# Side-chain replacements in a minibinder against agglutinin

The target is agglutinin from sordariomyceta.

Target sequence: MGFKGVGTYEIVPYQAPSLNLNAWEGKLEPGAVVRTYTRGDKPSDNAKWQVALVAGSGDSAEYLIINVHSGYFLTATKENHIVSTPQISPTDPSARWTIKPATTHQYEVFTINNKVSELGQLTVKDYSTHSGADVLSASAKTADNQKWYFDAK

Starting minibinder: NPTVEEIVENFRPYMREYVKEGKTGPQEKVMEEFLSQYPGLSEEEKEEIKDKLIPIFFEFFFDR

The predicted pose of the binder on its target:
Amino acid sequence: MGFKGVGTYEIVPYQAPSLNLNAWEGKLEPGAVVRTYTRGDKPSDNAKWQVALVAGSGDSAEYLIINVHSGYFLTATKENHIVSTPQISPTDPSARWTIKPATTHQYEVFTINNKVSELGQLTVKDYSTHSGADVLSASAKTADNQKWYFDAK
Amino acid sequence: NPTVEEIVENFRPYMREYVKEGKTGPQEKVMEEFLSQYPGLSEEEKEEIKDKLIPIFFEFFFDR
């Protein structure tokens, strides 16, 4: 349990560990919305994310976060939406993330930080603990809705 | 007065019921709610016990 670098994970909100990060796949269109969703006994491919190292090491390592179902990249937009997109170059900074320990307890909890510092951190909208909550990017605030577990799959 | 070990093991049936009721929440708040049943604990004792509750919390939400 915990972030161990390259691998496949469910990405789970700290505030609601019954949920996961999910690429909402009613349609296989570019820009599919990313939301929280209820974890089942076995996660669907929409809820699995391949974390791939693309540069650096340690806390400075830059990753792509790739949806197992679509192959699309977790990406932040200038409007602070979180989407999965098939057309983003792996060198596009809005699709690159650093993953750093949060400062609350020892291990197990992380922030997910966009390489474009202005876009901020992966954040559950409105501190929601309900399935289907929007996920967006927002300025870092040491906030519980910006904290995530990584559950290797 | 229950022992630390007894308090820690009481967290298992607490979490079983918590999950059965469909509840979810951040680990710190769930542990604080549980420990509120033991008003005689100092803040230092609560922090020590929380370190032992964390693995149990993860058993209920995460695969091993």
């Amino acid at each position: 349990m915990g972030f161990k670098g390259v691998g496949t994970y469910e990405i789970v909100p700290y505030q609601a560990p019954s949920l996961n990060l999910n690429a909402w796949e009613g349609k296989l269109e570019p820009g599919a919305v990313v939301r929280t969703y209820t974890r089942g006994d076995k996660p669907s491919d929409n809820a699995k994310w391949q974390v791939a190292l693309v540069a650096g090491s340690g806390d400075s390592a830059e990753y792509l976060i790739i949806n197992v179902h679509s192959g699309y990249f977790l990406t932040a937009t200038k409007e602070n939406h979180i989407v999965s997109t098939p057309q983003i170059s792996p060198t596009d900074p809005s699709a690159r993330w650093t993953i750093k320990p949060a400062t609350t307890h020892q291990y197990e909890v992380f922030t997910i930080n966009n390489k474009v510092s202005e876009l901020g951190q992966l954040t559950v909208k409105d501190y929601s603990t309900h399935s289907g909550a929007d996920v967006l990017s927002a300025s870092a605030k040491t906030a519980d809705n910006q904290k995530w577990y990584f559950d290797a799959k | 007065n229950p022992t630390v070990e007894e308090i820690v093991e009481n967290f298992r049936p607490y979490m079983r019921e918590y999950v059965k009721e469909g509840k979810t929440g951040p680990q710190e708040k769930v542990m604080e709610e549980f420990l509120s049943q033991y008003p005689g604990l100092s803040e230092e004792e609560k922090e020590e016990i929380k370190d032992k509750l964390i693995p149990i919390f993860f058993e209920f939400f995460f695969d091993r």

All structures and outcomes described here are computed predictions, and none has been confirmed by experiment.

## p.Ile54Val

With p.Ile54Val, the complex is predicted to hold about as before. In binder helix 3, Ile54 only grazes target His105, whereas the shorter valine rests against target Gln106 and Tyr107. The exchange brings no clear advantage, so the starting design remains the current lead.

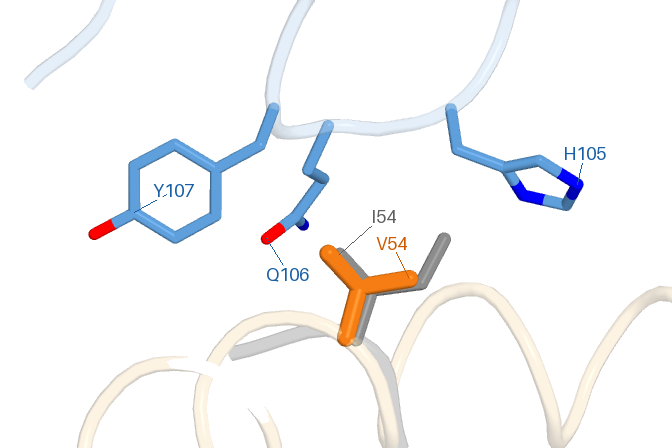
Close-up of p.Ile54Val, with the old side chain in gray, the new in orange, and target His105, Gln106 and Tyr107 in blue. The close-ups each come from a single predicted structure, whose polar contacts are dashed; only those that persist from model to model count as bonds in the text.

## p.Ile54Leu/p.Phe62Gly/p.Asp63Gln

With these replacements, the binder is expected to grip the target worse. No reliable binding pose emerges. Glycine removes a helix 3 ring that lies against target Met1, Val12, Pro17, Arg39, Tyr149 and Asp151. This is the likeliest cause, since binder Ile54 and Asp63 offer little contact, but it is not isolated.

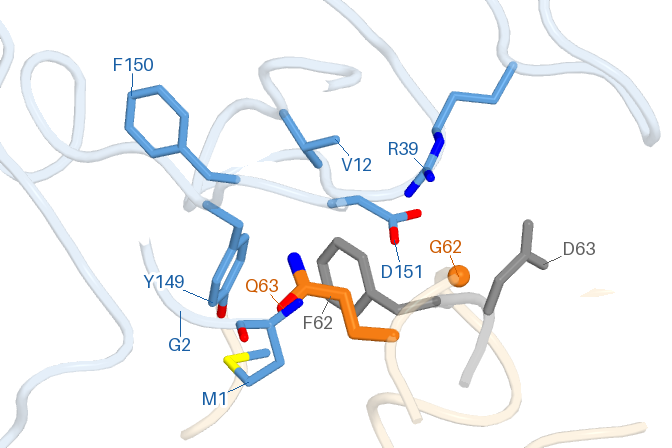
Replacements p.Phe62Gly/p.Asp63Gln beside target Met1, Val12, Arg39 and Tyr149.

## p.Gln27Ala/p.Leu53Met

The modelled grip of this variant tightens. In binder helix 2, Gln27 contacts target Tyr14 and hydrogen-bonds to target Tyr149. Alanine instead meets target Tyr107, which also gains a hydrogen bond from binder Glu28. Position 53 makes no consistent contact either way. The smaller residue 27 may let the helix settle better, although methionine could contribute indirectly. Both replacements are carried forward.

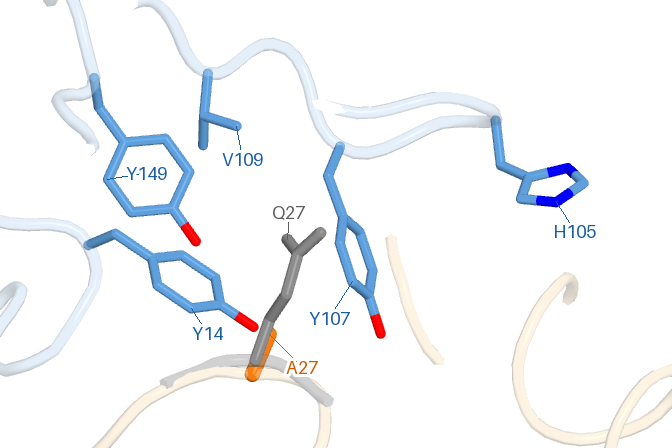
Replacement p.Gln27Ala among target Tyr14, Tyr107 and Tyr149.

## p.Pro26Ile/p.Glu28Val

Bearing this pair, the binder is predicted to bind far less readily. In the current lead, loop residue Pro26 lies against target Tyr14 and Gln15, while Glu28 hydrogen-bonds to target Tyr107. Two β-branched residues may fit poorly where helix 2 begins, but the variant's placement is too uncertain to tell.

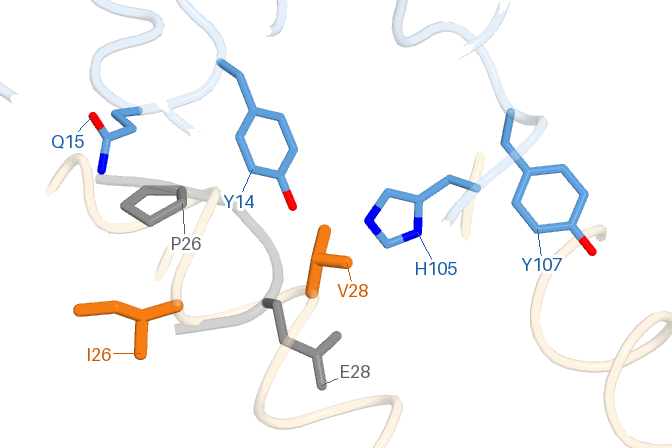
Replacements p.Pro26Ile/p.Glu28Val near target Tyr14, Gln15 and Tyr107.

## p.Gly25Asn/p.Ala27Glu

Owing to these replacements, the modelled complex weakens greatly. It has no well-defined arrangement. Binder Gly25 skims the target from Tyr14 to Pro17, and binder Ala27 sits against target Tyr107, so larger polar groups may cause crowding or bury a charge.

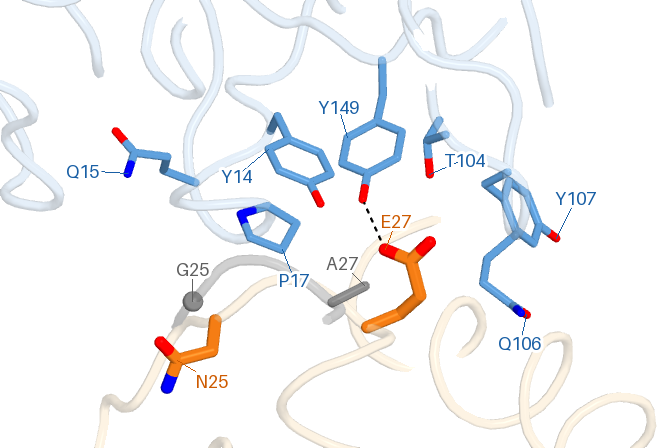
Replacements p.Gly25Asn/p.Ala27Glu with target Tyr14, Gln15, Pro17 and Tyr107.

## p.Gly25Ser/p.Ile54Pro

With this pair, the binder is expected to grip far worse. Its new contacts are unresolved. In the current lead, Ile54 leans on target Gln106 and Tyr107. Proline lacks the amide hydrogen needed within a helix, so distortion of helix 3 seems a likelier cause than the loop serine.

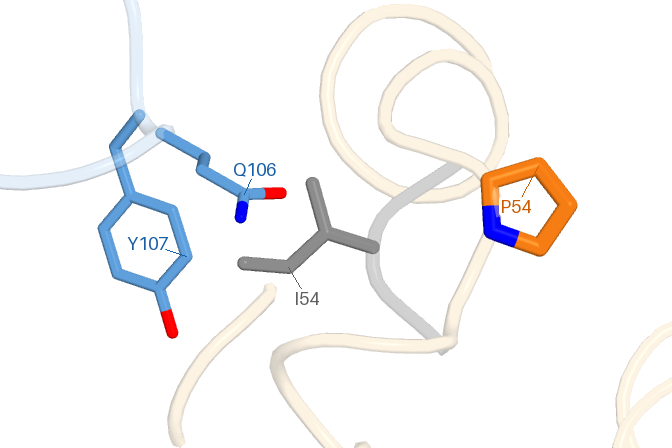
Replacement p.Ile54Pro, overlaid on the earlier pose, with target Gln106 and Tyr107.

## p.Glu28Tyr/p.Phe62Tyr

The predicted grip of this variant loosens sharply. The binder cannot be placed reliably. Tyrosine at 28 removes the carboxylate that bonds to target Tyr107, while at 62 it adds a hydroxyl to a closely surrounded ring. Either could be responsible.

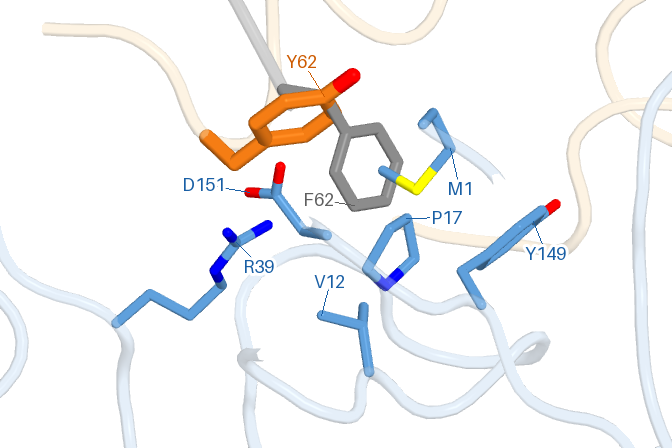
Replacement p.Phe62Tyr among target Met1, Val12, Pro17 and Tyr149.

## p.Thr24Ile/p.Arg64Val

Carrying these loop replacements, the binder is computed to bind far less readily. Binder Thr24 hydrogen-bonds to the backbone and side chain of target Ser18. Isoleucine, lacking a hydroxyl, merely rests on target Ala16 and Thr129, and binder Phe61 also loses Ser18. Residue 64 stays peripheral, brushing target Met1 instead of Asp41, so the lost hydrogen bonds probably matter more.

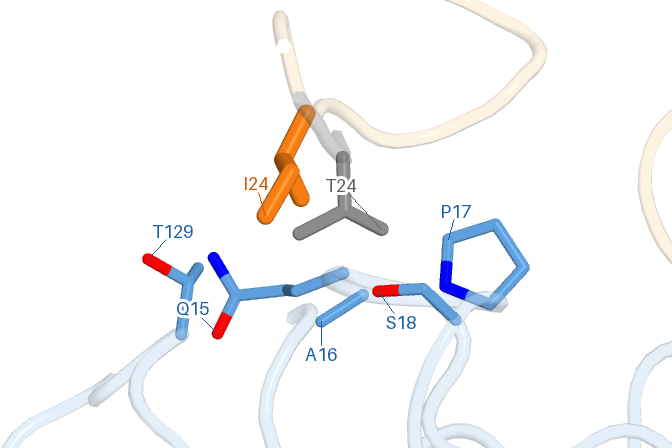
Replacement p.Thr24Ile beside target Ala16, Ser18 and Thr129.

## p.Phe57Lys

Owing to p.Phe57Lys, the predicted complex weakens greatly. In binder helix 3, Phe57 covers target Pro17, a favorable pairing of aromatic and proline rings. Flexible, charged lysine presumably cannot supply that nonpolar face, and no dependable pose results.

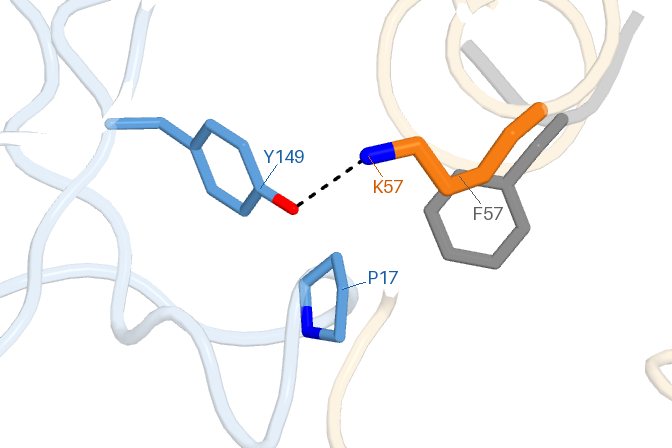
Replacement p.Phe57Lys near target Pro17 and Tyr149.

## p.Phe61Met

With p.Phe61Met, the binder is expected to grip worse. Phe61, a turn further along helix 3, contacts target Pro17 and Ser18, and its backbone hydrogen-bonds to target Arg39. Methionine keeps Pro17 and that bond but loses Ser18, suggesting that the ring's breadth matters.

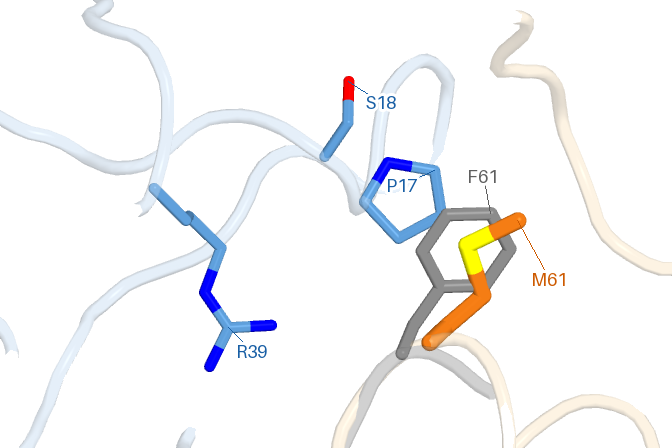
Replacement p.Phe61Met with target Pro17, Ser18 and Arg39.

## p.Phe61Arg

The computed grip of the p.Phe61Arg variant loosens severely. Its position on the target is uncertain. Arginine brings positive charge to a site near target Arg39, so repulsion may compound the loss of aromatic packing.

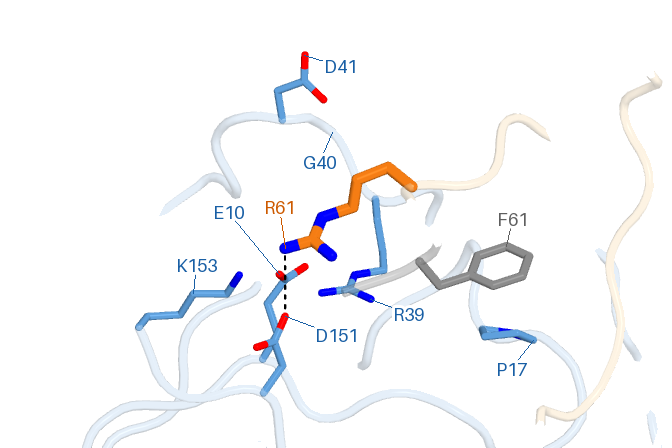
Replacement p.Phe61Arg near target Pro17, Arg39 and Asp41.

## p.Phe61Gln

Bearing p.Phe61Gln, the binder is predicted to bind far less readily. Glutamine retains the same contacts as methionine, but binder Phe62 additionally parts from target Pro17. A polar amide appears to suit this patch less than a nonpolar chain of similar length.

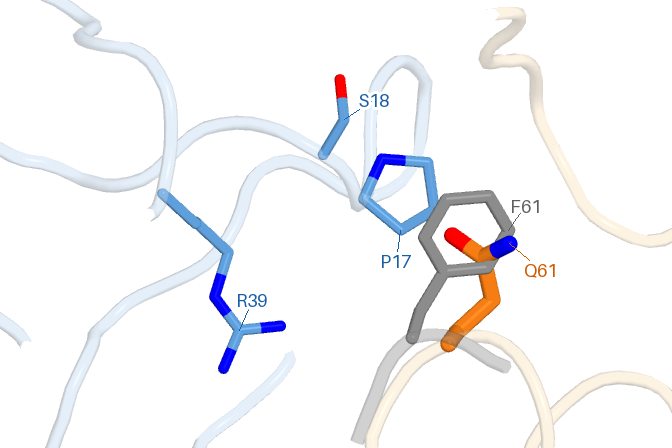
Replacement p.Phe61Gln beside target Pro17, Ser18 and Arg39.

## p.Glu28Phe/p.Phe61Tyr

Owing to this pair, the modelled complex weakens greatly. No trustworthy pose remains. The side chain of binder Phe28 cannot hydrogen-bond to target Tyr107, and binder Tyr61 adds a hydroxyl to the ring facing target Pro17. Their effects cannot be separated.

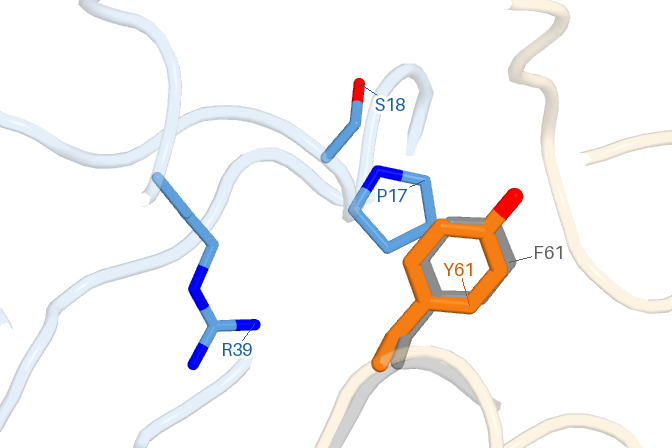
Replacement p.Phe61Tyr with target Pro17, Ser18 and Arg39.

## p.Asp51His/p.Ile54Gly

With these helix 3 replacements, the binder is expected to grip about the same. Residue 51 grazes target Gln106 either way. Glycine gives up close packing against target Gln106 and Tyr107, and binder Glu28 loses its bond to Tyr107. The contacts do not explain this tolerance, and neither replacement is kept.

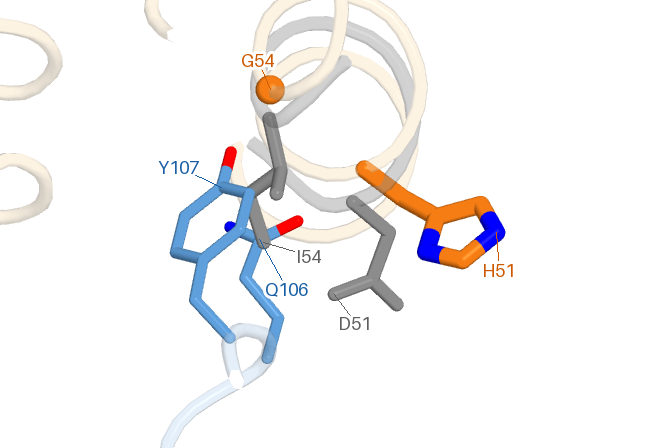
Replacements p.Asp51His/p.Ile54Gly near target Gln106 and Tyr107.

## p.Pro26Ala

The predicted grip of the p.Pro26Ala variant tightens. Alanine preserves the loop's contact with target Tyr14 and exchanges packing against target Gln15 for a hydrogen bond between their backbones. Unlike proline, it has an amide hydrogen and some freedom to turn, either of which may enable that bond. This design becomes the current lead.

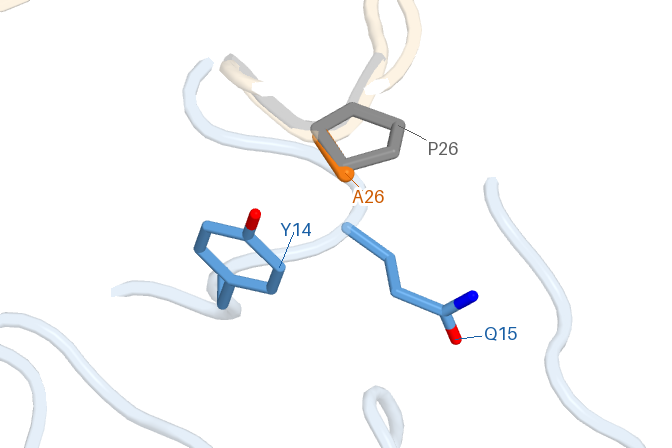
Replacement p.Pro26Ala beside target Tyr14 and Gln15.

## p.Glu28Pro/p.Phe58Met/p.Phe60Ala

Carrying these replacements, the binder is computed to bind more readily. In the current lead, the Glu28 backbone hydrogen-bonds to target Tyr14. Proline, often comfortable at the start of a helix, instead nestles against target Tyr14 and Tyr107. In binder helix 3, Met58 keeps target Met1 and Tyr149 but releases Tyr107, while position 60 still lacks any regular contact. No single replacement can be credited, and all three are carried forward.

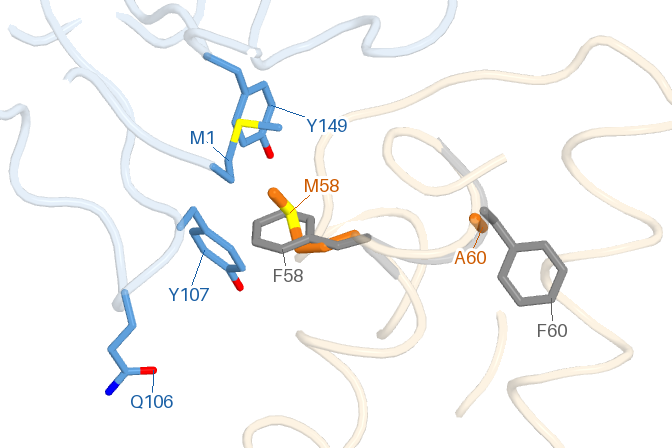
Replacements p.Phe58Met/p.Phe60Ala with target Met1, Tyr107 and Tyr149.

## p.Gly25Ser/p.Met31Glu

Owing to this pair, the modelled complex strengthens. Binder Ser25, like glycine, only skims the target. In helix 2, Glu31 retains methionine's packing against target Tyr107 and adds a hydrogen bond, a plausible but unisolated source of the gain. Binder Thr24 and Phe57 gain packing against target Ser18 and Tyr107 respectively, and binder Pro28 trades Tyr107 for target His105. This design becomes the current lead.

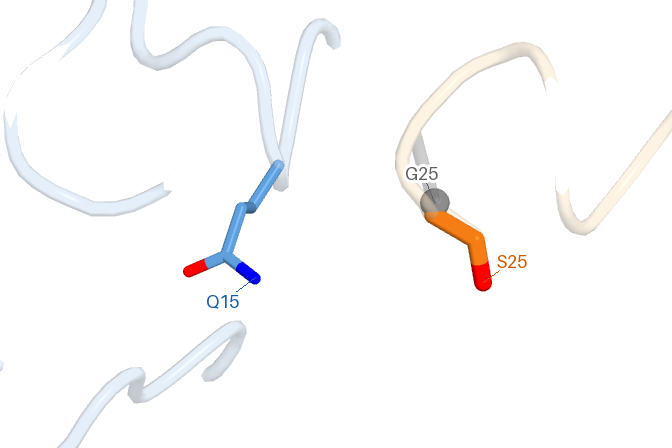
Replacement p.Gly25Ser beside target Gln15.

## p.Ala27Glu/p.Ile54Val/p.Phe57His

With these replacements, the binder is expected to grip far worse. Its pose is unresolved. Valine at 54 is neutral in the starting design, so suspicion falls on the charge at 27, facing target Tyr107, and the more polar ring at 57, facing target Pro17 and Tyr107.

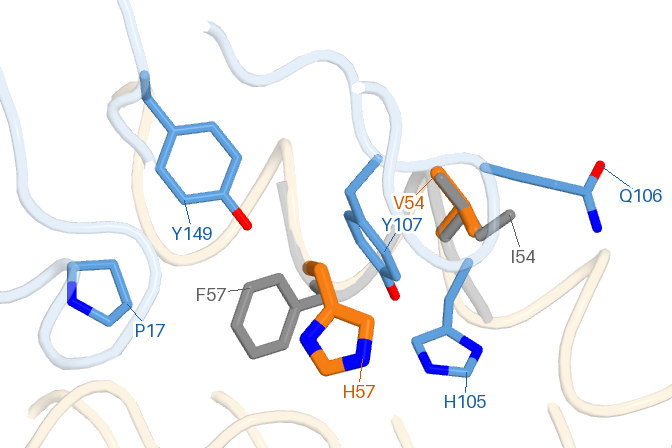
Replacements p.Ile54Val/p.Phe57His, overlaid on the earlier pose, with target Pro17, Gln106 and Tyr107.

## p.Ala26Leu/p.Phe61Val/p.Phe62Val

The predicted grip of this variant loosens drastically. No credible placement is found. Leucine may crowd the binder loop against target Tyr14, while the valines probably cannot fill the space that two rings occupy around target Pro17.

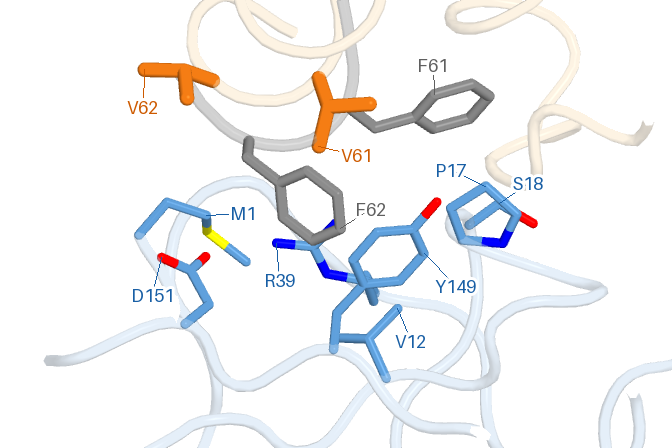
Replacements p.Phe61Val/p.Phe62Val, overlaid on the earlier pose, with target Val12, Pro17, Arg39 and Tyr149.

## What the predictions favor

The best design carries p.Gly25Ser/p.Pro26Ala/p.Gln27Ala/p.Glu28Pro/p.Met31Glu/p.Leu53Met/p.Phe58Met/p.Phe60Ala. It is predicted to bind far better than the starting design, through a confidently modelled interface.

Final sequence: NPTVEEIVENFRPYMREYVKEGKTSAAPKVEEEFLSQYPGLSEEEKEEIKDKMIPIFMEAFFDR

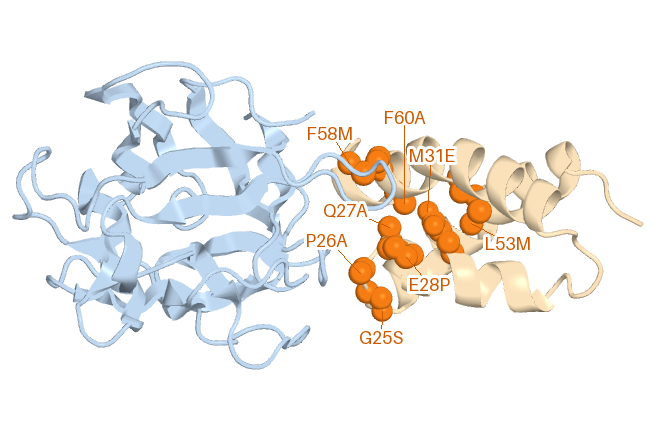
The whole final complex, with the target in pale blue, the binder in pale orange, and side chains that differ from the start as orange spheres.

The predictions favor a nonpolar face on binder helix 3. Phe57, Phe61 and Phe62 gather around target Pro17, while Met58 meets target Met1, Tyr107 and Tyr149. The evidence is clearest at 61, where methionine costs less than glutamine or arginine, but none matches phenylalanine. Position 54 is more forgiving, accepting valine or, alongside His51, glycine.

In the binder loop, the favored residues are threonine at 24, hydrogen-bonded to target Ser18, and alanine at 26, whose backbone pairs with target Gln15. Helix 2 fares best with compact Ala27 and Pro28 against target Tyr107 and Tyr14 respectively, and with Glu31 bonded to Tyr107, although each arrives with other replacements.

The predictions disfavor lysine at 57 and polar or charged residues at 61. On the less certain evidence of combined replacements, they also argue against losing the hydroxyl at 24, adding bulk at 26, placing charge at 27, putting proline within helix 3, and removing the ring at 62.